Client: The target is Regulation of enolase protein 1, a Concanavalin A-like superfamily protein from the Terrabacteria group, possibly a single domain of it: MTPQAPPPPAIAGLPPLAWQHTPVAADHHAGRQALSLTAGAGTDWFVDPVGEYRTHNAPALLFDCPDGEFALSARVTVDFAAAFDAGVLCLRIDEEHWAKLCFEYSPQRRPMVVTVVTNGTSDDANAVTVEASSVHLRVLRKGSAYAFHYSLDGSTWQFARLFRLTGAADAPTRVGFLAQSPTGGRCTATFEQISLVDVVPDDLRGGR
The binder is a nanobody, and this is its starting sequence: EVQLVESGGGLVQAGGSLRLSCVASGISSRLVHMAWYRQPPGNERDWVATILYDITDYADSVKGRFTVSRDNAKNTLYLQMNSLEPEDTATYYCWDIGIDIWGQGTLVTVSS

A model of the two together, with the target as the first chain:
């Protein structure tokens, strides 16, 4: 029997939020535009390209993508303890069409920016090792394309990925926040300076 | 129909060892993403260990004493428990995370 989920918080400047799987804990501090999500053991989103293993149980707090262009950004801090612990900005249509922009602990115990794009199976790529305790992440949409950016200082953005999601054309796409602890006991991710704007750079590959 | 069946529990003296088995039957034989949990008497289930492919991690209370392994040929996940303490007394459950099924549990009692 699954415990009843807490109600999703309302976050100023964001559309109504809903859970896609419930966290062990969630906390919202409206004054700082800050959200903490705690994922339990064995939580992930992944569709293994090698075999038939898949899982979709990581907790996420999502809203319907706005019409037109948007950029969602946050400063992400993660209580890293185990390999693949992560705080994530994500996109989701369904279990086979989603993407993750992760601040993630590698198997070598290094914090990294990692991207995963899933169109049927998951396509993983490492972007950069992060020497700081946090990193800024940004998910953007322009036209039919999405982009992932990161920033080490909060003002200079680097390009990580440009892609589409190939889910059904009329299926809603959602965007938001996720935490995961695929191999550990739990992981708390904190998202601060949450911003949703409708102005994106002209060139998504340029970063600015 | 997929089932997980734990075995190997019993009564053991403090300082002793036990090896628990979790045998998977049915169509799921990969054991890619598995966990052990335990439920002490009168308490909620606590995480013990996770294995994902070849990567393992353990709760702090059992690190260095417990080891997870699996034998895919036998469709079996193992928990080797050494240097057992009375606080390890619990019903132990295995969990197949990928397909979200649990075993029925096996009782371990550690006497002082």
């Amino acid at each position: 029997m699954t415990p009843q989920a807490p109600p999703p918080p309302a976050i100023a400047g964001l559309p109504p939020l809903a859970w896609q799987h419930t966290p062990v804990a969630a906390d919202h501090h409206a004054g700082r535009q800050a959200l903490s999500l705690t994922a339990g053991a064995g939580t992930d989103w992944f569709v293994d390209p090698v075999g038939e293993y898949r899982t979709h149980n990581a907790p996420a707090l999502l809203f319907d993508c706005p019409d037109g262009e948007f950029a969602l950004s946050a400063r992400v801090t993660v209580d890293f303890a185990a390999a693949f612990d992560a705080g994530v900005l994500c996109l989701r249509i369904d279990e086979e069409h989603w993407a993750k922009l992760c601040f993630e602990y590698s198997p070598q115990r290094r914090p990294m920016v990692v991207t995963v794009v899933t169109n049927g199976t998951s396509d993983d790529a490492n972007a950069v090792t992060v020497e700081a305790s946090s990193v800024h992440l940004r998910v953007l949409r322009k036209g039919s394309a999405y982009a992932f950016h990161y920033s080490l200082d909060g003002s200079t953005w680097q390009f990580a990925r440009l892609f589409r999601l190939t889910g059904a054309a009329d299926a809603p796409t959602r965007v938001g926040f996720l935490a995961q602890s695929p191999t550990g006991g739990r992981c708390t991710a904190t998202f601060e300076q949450i911003s949703l704007v409708d102005v994106v750079p002209d060139d998504l590959r340029g970063g600015r | 129909e997929v089932q997980l069946v734990e075995s190997g529990g019993g009564l053991v003296q403090a300082g002793g060892s036990l090896r628990l088995s979790c045998v998977a039957s049915g169509i799921s034989s990969r054991l890619v993403h598995m966990a052990w949990y335990r439920q002490p008497p009168g308490n909620e289930r606590d995480w013990v260990a996770t294995i994902l492919y070849d990567i393992t991690d353990y709760a702090d209370s059992v690190k260095g004493r417990f080891t997870v392994s699996r034998d895919n040929a036998k469709n079996t996940l193992y928990l080797q428990m050494n240097s057992l303490e009375p606080e390890d007394t619990a019903t132990y459950y295995c969990w197949d995370i990928g397909i979200d099924i649990w075993g029925q549990g096996t009782l371990v009692t550690v006497s002082s």
Where does it sit?

Consultant: Mostly on target loops: Met1, Ala41 to Asp44, Asp48 to Asn57, Ala82 and Ala83, Pro107, and Pro182 to Gly185, with Phe84 and Arg109 on neighboring strands. Residues are numbered sequentially along each chain. Nobody has made or tested any of these binders; structures and binding effects alike are computed predictions.

Client: Which binder residues make the starting contacts?

Consultant: In CDR1, Val32 and His33 meet target Tyr53, and His33 also reaches Gly42 and Pro182. In CDR2, Thr50, Leu52 and Ile55 gather around Thr183, the latter two also touching Phe84. The binder's own Tyr53 hydrogen-bonds to target Asp48, and Asp57 lies against Gly184. Ile97 in CDR3 touches Gly42, and framework Trp47 covers Ala41, Gly184 and Gly185.

Client: Step 1 pairs two swaps, Arg30 to Asn in CDR1 and Leu52 to Trp in CDR2. Arg30 has no steady contact; Leu52 touches target Tyr53, Phe84 and Thr183. What is predicted?

Consultant: The pair is a poorer predicted binder, so the baseline stays. Trp52 keeps Phe84 and Thr183 but trades Tyr53 for Phe46. Trp is much bulkier than Leu and may not fit the same space, though the pairing leaves the blame unassigned.

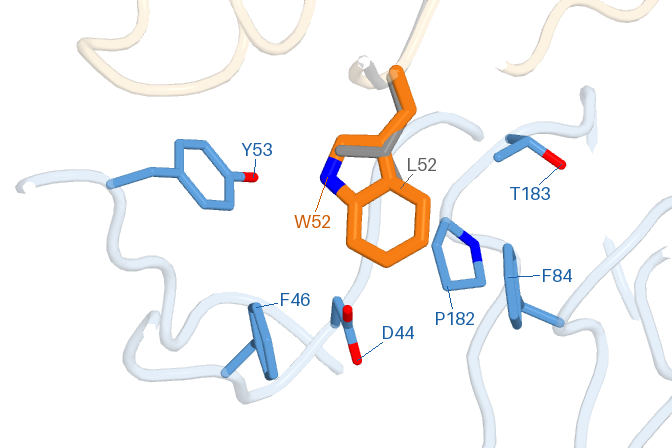
Leu52 to Trp, with the old side chain in gray, the new one in orange, and target residues including Phe46, Tyr53, Phe84 and Thr183 in blue. Throughout, dashed lines are the polar contacts of just the one model drawn; the text goes by what most predictions agree on, which may be fewer bonds.

Client: Step 2 makes Ile55 to Leu and Ile97 to Met. Ile55 touches Phe84, Pro107 and Thr183; Ile97 touches Gly42. Both swaps stay hydrophobic. Does that preserve binding?

Consultant: No, the predicted effect is strongly negative, and the baseline is unchanged. Leu55 loses Thr183, while Met97 still meets Gly42. Asp57 even gains a salt bridge with target Arg109. Leu matches Ile in size but branches differently, so side-chain shape may matter at 55.

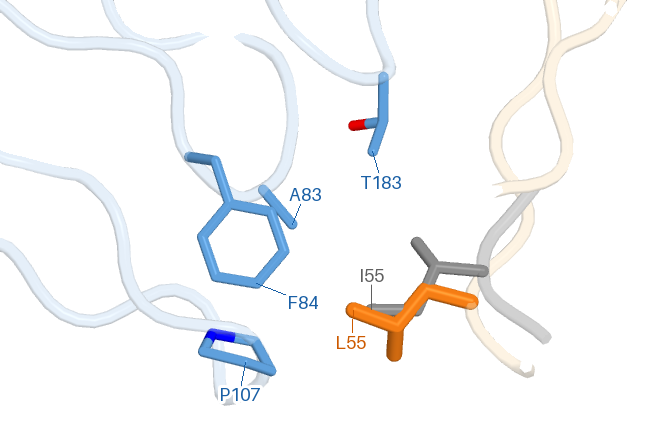
Ile55 to Leu beside target Phe84, Pro107 and Thr183.

Client: Step 3 changes Asp57 to Ile and Ile97 to Ser. Asp57 rests on Gly184, and Ile97 on Gly42. How does that fare?

Consultant: It is predicted to be highly deleterious, and the baseline holds. The model finds no reliable placement for this variant, so there are no new contacts to read. One plausible factor is that Ile57 gives up a negative charge in the neighborhood of Arg109.

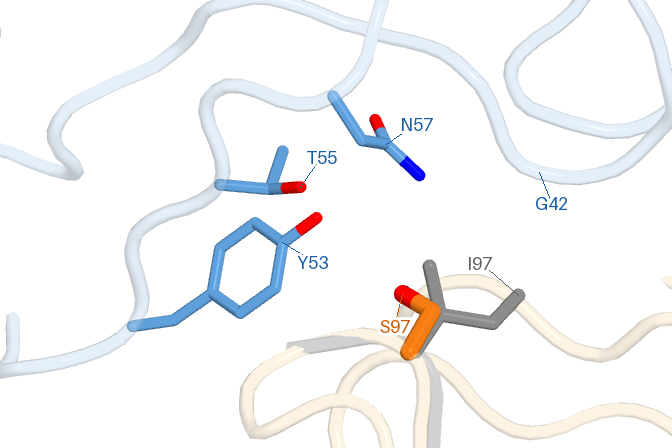
Ile97 to Ser, laid onto the earlier design's pose, near target Gly42, Tyr53, Thr55 and Asn57.

Client: Step 4 combines His33 to Pro with Ile55 to Leu. His33 touches Gly42, target Tyr53 and Pro182, with hydrogen bonds to Tyr53 and to the backbone of Pro182. Ile55 is as before. The result?

Consultant: A much poorer predicted binder; the baseline remains. The whole binder shifts on the target. Pro33 keeps only Tyr53, and Leu55 just grazes Pro107. Pro's side chain cannot hydrogen-bond, which probably contributes.

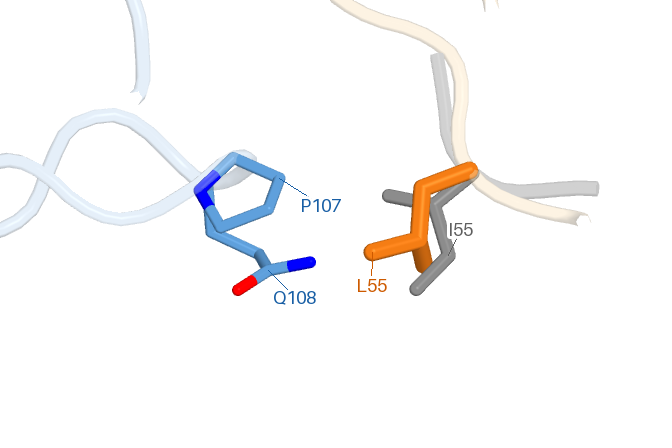
Ile55 to Leu, with the old binder laid onto the new pose, near target Pro107 and Gln108.

Client: Step 5 tries Arg30 to Glu and Leu52 to Phe. Arg30 still lacks a steady contact, and Leu52 still touches Tyr53, Phe84 and Thr183. Which way does it go?

Consultant: Neither: the pair is predicted to be neutral, and the baseline is kept. Phe52 holds all three of Leu's contacts and adds Pro182, while Glu30 makes only slight contact with Gly51 and Glu52. A mid-sized aromatic ring seems to be accommodated at 52.

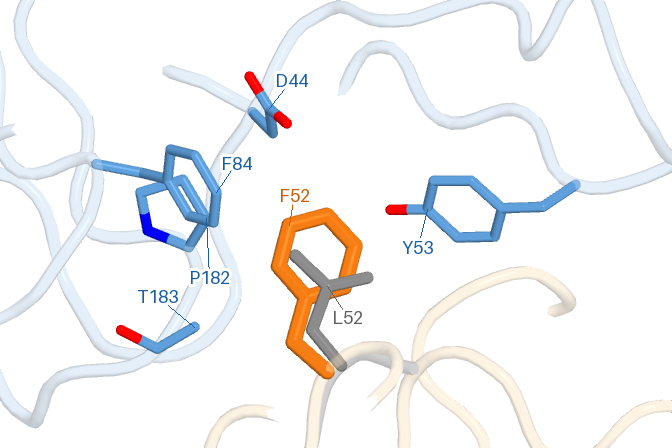
Leu52 to Phe among target Tyr53, Phe84, Pro182 and Thr183.

Client: Step 6 has Arg30 to Asn and His33 to Asn. Only His33 has contacts to lose, the ones with Gly42, Tyr53 and Pro182. Can Asn stand in for it?

Consultant: Apparently not. The predicted effect is strongly negative, leaving the baseline in place. Asn33 keeps its packing and hydrogen bond with target Tyr53 but loses Gly42 and Pro182. Asn is smaller and has no ring, which likely leaves this spot underfilled.

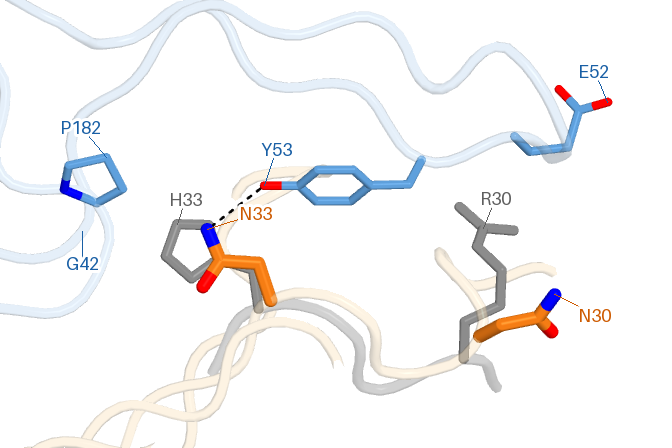
Arg30 to Asn and His33 to Asn near target Gly42, Glu52, Tyr53 and Pro182.

Client: Step 7 joins Ile55 to Leu with Asp57 to Pro. The old residues touch Phe84, Pro107 and Thr183 from 55, and Gly184 from 57. What happens?

Consultant: The pair is predicted to be severely deleterious, so the baseline carries on. The modelled placement is too uncertain to interpret. Pro is rigid and uncharged, so it may disturb the loop as well as remove Asp's charge.

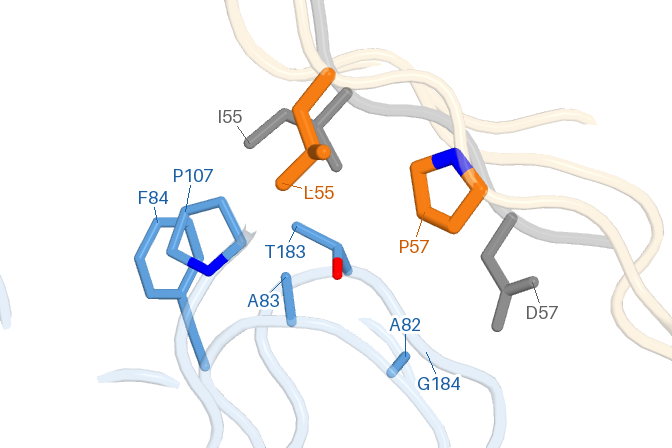
Ile55 to Leu and Asp57 to Pro near target Ala82, Phe84, Pro107, Thr183 and Gly184.

Client: Step 8 swaps His33 to Tyr and Ile97 to His. His33 has its contacts with Gly42, Tyr53 and Pro182; Ile97 has only Gly42. Better or worse?

Consultant: This is a better predicted binder, and both swaps enter the baseline. Tyr33 keeps target Tyr53 and the hydrogen bond to the backbone of Pro182. His97 hydrogen-bonds to Gly42's backbone, Thr55 and Asn57. Elsewhere, Arg30 now forms a salt bridge with target Glu52. A polar side chain at 97 probably suits these polar neighbors better than Ile, though the swaps were not separated.

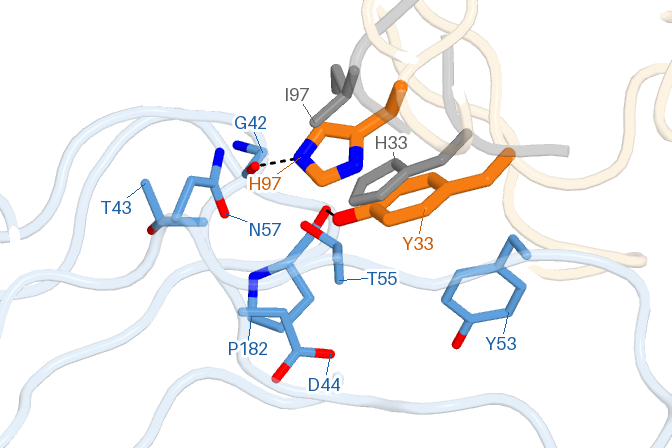
His33 to Tyr and Ile97 to His near target Gly42, Tyr53, Thr55, Asn57 and Pro182.

Client: Step 9 takes that baseline and makes Tyr33 to Lys and, in CDR3, Gly98 to Tyr. Tyr33 touches Tyr53 and Pro182; Gly98 only brushes target Tyr53 and Arg54. Does it help?

Consultant: It is predicted to be deleterious, and the baseline stands. Lys33 actually gains hydrogen bonds, to Gly42's backbone and to target Tyr53, while Tyr98 finds no steady contact. The salt bridge between Arg30 and Glu52 disappears, however, and that lost charge pairing may be part of the cost.

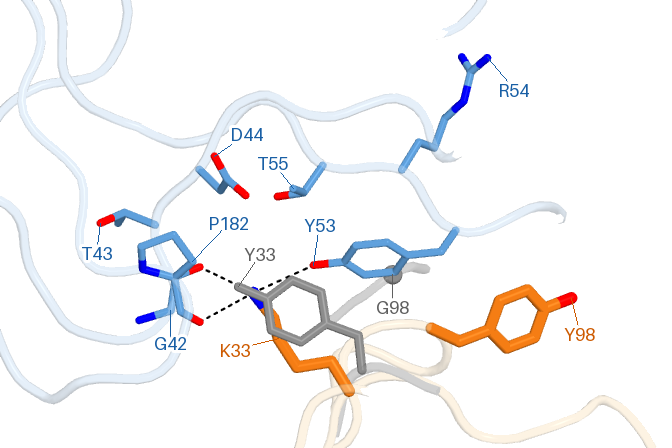
Tyr33 to Lys and Gly98 to Tyr near target Gly42, Tyr53, Arg54, Thr55 and Pro182.

Client: Step 10 puts polar residues at two hydrophobic positions: Val32 to Ser and Leu52 to Asn. Val32 touches Glu52 and Tyr53 of the target; Leu52 touches Tyr53, Phe84 and Thr183. The prediction?

Consultant: A far poorer predicted binder, with no change to the baseline. No dependable pose emerges. Losing hydrophobic surface next to Tyr53 and Phe84 is the likeliest reason.

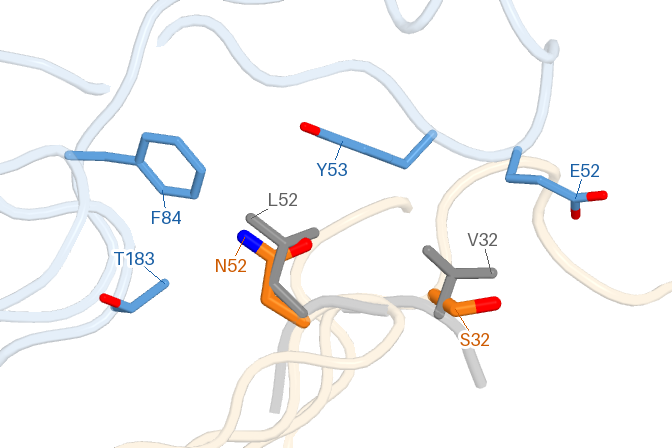
Val32 to Ser and Leu52 to Asn, laid onto the earlier design's pose, near target Glu52, Tyr53, Phe84 and Thr183.

Client: Step 11 is Ser29 to Thr in CDR1 with Asp57 to Tyr. Ser29 has no steady contact, and Asp57 now only lightly meets Ala82, Thr183 and Gly184. Is there room for improvement?

Consultant: Not this way: the predicted effect is heavily negative, and the baseline persists. The variant's pose is unreliable. Tyr57 is large and uncharged where Asp was small and acidic, and either difference could hurt.

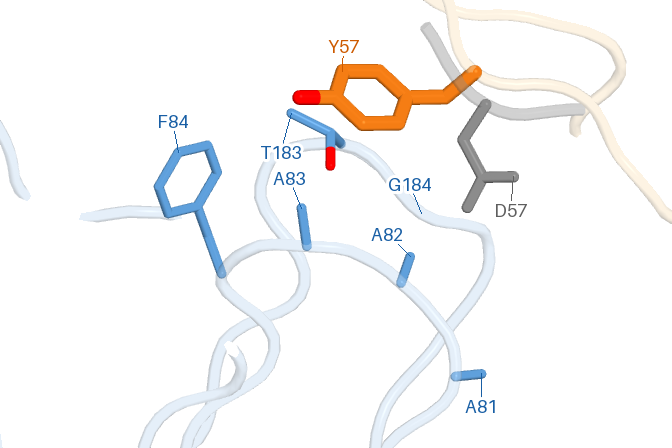
Asp57 to Tyr near target Ala82, Ala83, Phe84, Thr183 and Gly184.

Client: Step 12 returns Tyr33 to His and trims Ile55 to Val. Tyr33 touches Tyr53 and Pro182; Ile55 currently touches Phe84 and Pro107. How does it compare?

Consultant: It is predicted to be strongly deleterious, so the baseline is retained. His33 regains Gly42 and a hydrogen bond to target Tyr53, but Val55 loses Pro107 and the Arg30 to Glu52 salt bridge goes. Val is smaller than Ile, which fits the lost contact.

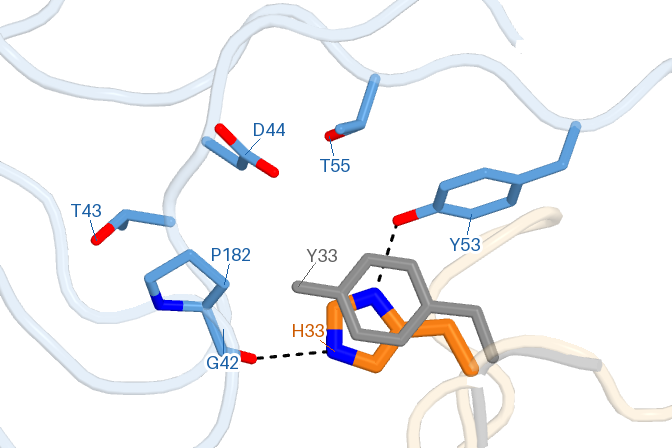
Tyr33 to His near target Gly42, Tyr53, Thr55 and Pro182.

Client: Step 13 is Arg30 to Asn with Leu52 to Val. Arg30 now holds its salt bridge with Glu52, and Leu52 still touches Tyr53, Phe84 and Thr183. What follows?

Consultant: A much poorer predicted binder, and the same baseline. The model offers no trustworthy pose. Asn30 cannot replace Arg's charge, and Val52 is smaller than Leu; either may matter.

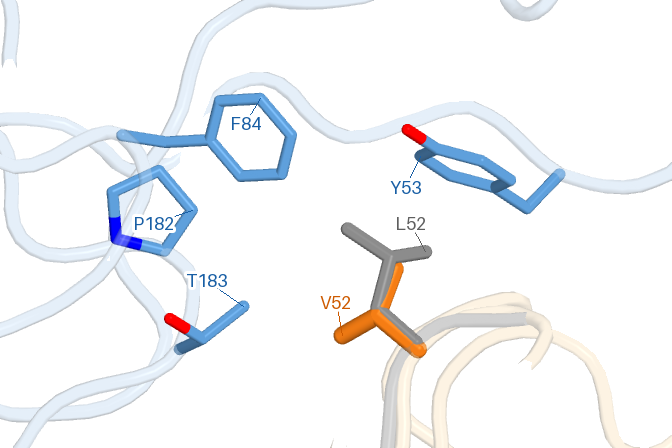
Leu52 to Val, laid onto the earlier design's pose, near target Tyr53, Phe84, Pro182 and Thr183.

Client: Step 14 makes Asp57 to Glu and His97 to Asn. Asp57 has only light contacts with Ala82, Thr183 and Gly184. His97 hydrogen-bonds to Gly42's backbone, Thr55 and Asn57. Gain or loss?

Consultant: The pair is predicted to be beneficial, and both swaps join the baseline. Glu57 packs against Ala82 and Thr183 and forms a salt bridge with target Arg109. Asn97 keeps the hydrogen bonds to Gly42's backbone and Thr55 but drops Asn57. Glu's longer acidic side chain probably helps it reach Arg109, though Asn97's share is unknown.

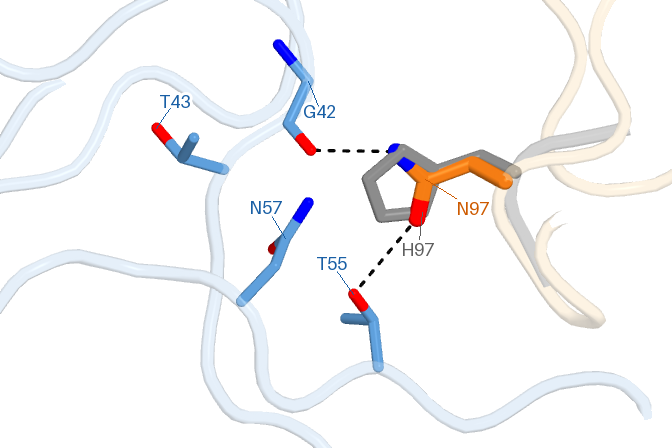
His97 to Asn near target Gly42, Thr43, Thr55 and Asn57.

Client: Step 15 restores two starting residues, Tyr33 to His and Asn97 to Ile. Tyr33 touches Tyr53, Thr55 and Pro182; Asn97 hydrogen-bonds to Gly42's backbone and Thr55. Does the new baseline tolerate that?

Consultant: No, the predicted effect is strongly negative, and the baseline keeps Tyr33 and Asn97. His33 recovers its original contacts, but Ile97 only packs on Gly42. Ile's side chain cannot hydrogen-bond, a likely part of the loss.

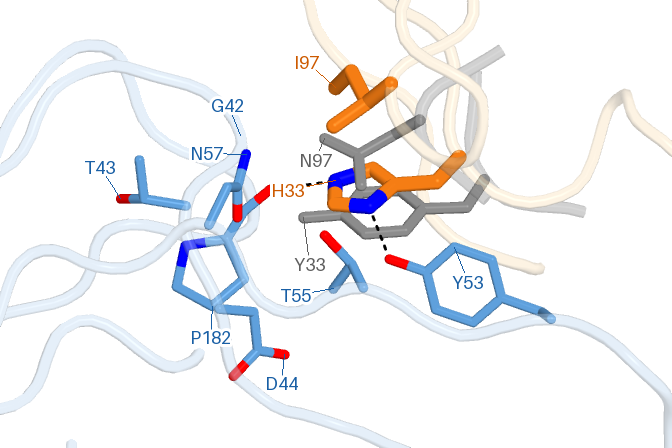
Tyr33 to His and Asn97 to Ile near target Gly42, Tyr53, Thr55, Asn57 and Pro182.

Client: Step 16 changes Thr50 to His and the binder's Tyr53 to Met, both in CDR2. Thr50 touches Thr183. Tyr53 hydrogen-bonds to Asp48 and packs on Asp48, Glu52 and target Tyr53. And here?

Consultant: It is predicted to be very deleterious, and the baseline is unchanged. Again no firm pose results. Met53 cannot supply Tyr's hydrogen bond, and His50 is bulkier than Thr, so both are suspects.

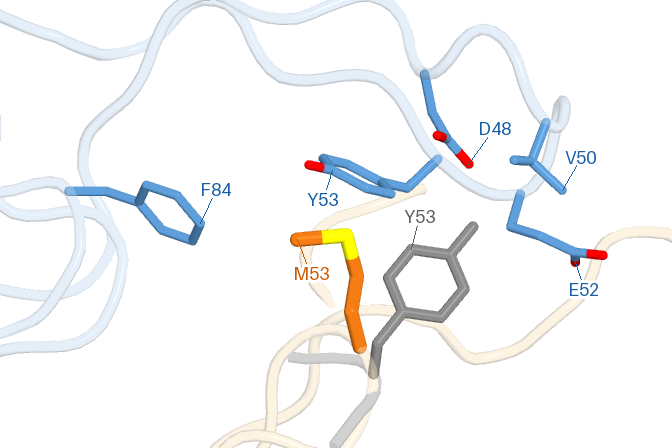
Binder Tyr53 to Met, laid onto the earlier design's pose, near target Asp48, Glu52, Tyr53 and Phe84.

Client: Which design comes out best overall?

Consultant: The baseline set at step 14, which differs from the start by His33 to Tyr, Asp57 to Glu and Ile97 to Asn. It is a far better predicted binder than the starting design, and its modelled interface is confident. Its sequence: EVQLVESGGGLVQAGGSLRLSCVASGISSRLVYMAWYRQPPGNERDWVATILYDITEYADSVKGRFTVSRDNAKNTLYLQMNSLEPEDTATYYCWDNGIDIWGQGTLVTVSS

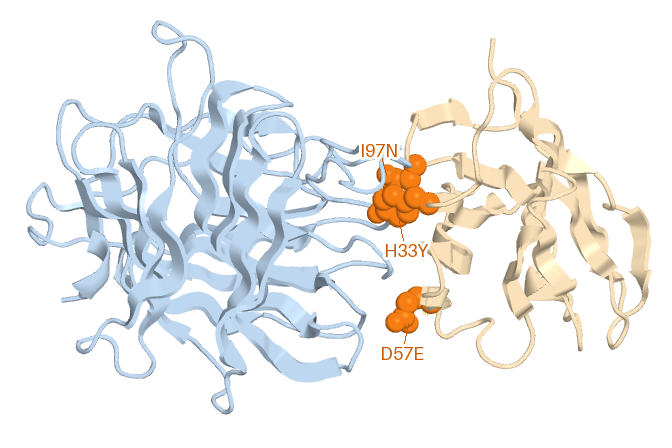
The whole complex, with the target in pale blue, the binder in pale orange, and the side chains that differ from the start as orange spheres.

Client: So what does this target want from a binder?

Consultant: Because every step paired two swaps, these are leanings, not isolated effects. At 33 the predictions favor Tyr, against target Tyr53 and Pro182; Pro, Asn, Lys and a return to His all sit in losing pairs. At 97 they favor a polar side chain that can hydrogen-bond to Gly42's backbone and Thr55, as His and Asn do. Polarity alone may not be enough, since Ser fails there alongside Asp57 to Ile, and Ile and Met also lose.

At 57 they favor Glu, facing Arg109, over Ile, Pro or Tyr. That salt bridge does not rescue a design by itself: Asp57 forms it in steps 2 and 12, and both lose. Around Phe84, the predictions favor keeping Ile55, as every pair with Leu or Val there fares far worse. They also favor Leu52, with Phe apparently tolerated and Trp, Val and Asn best avoided. Val32, Thr50 and the binder's Tyr53 look worth keeping, each on the evidence of one losing pair. Arg30 suits Glu52 once their salt bridge forms, though swapping it to Glu earlier, alongside Phe52, is neutral.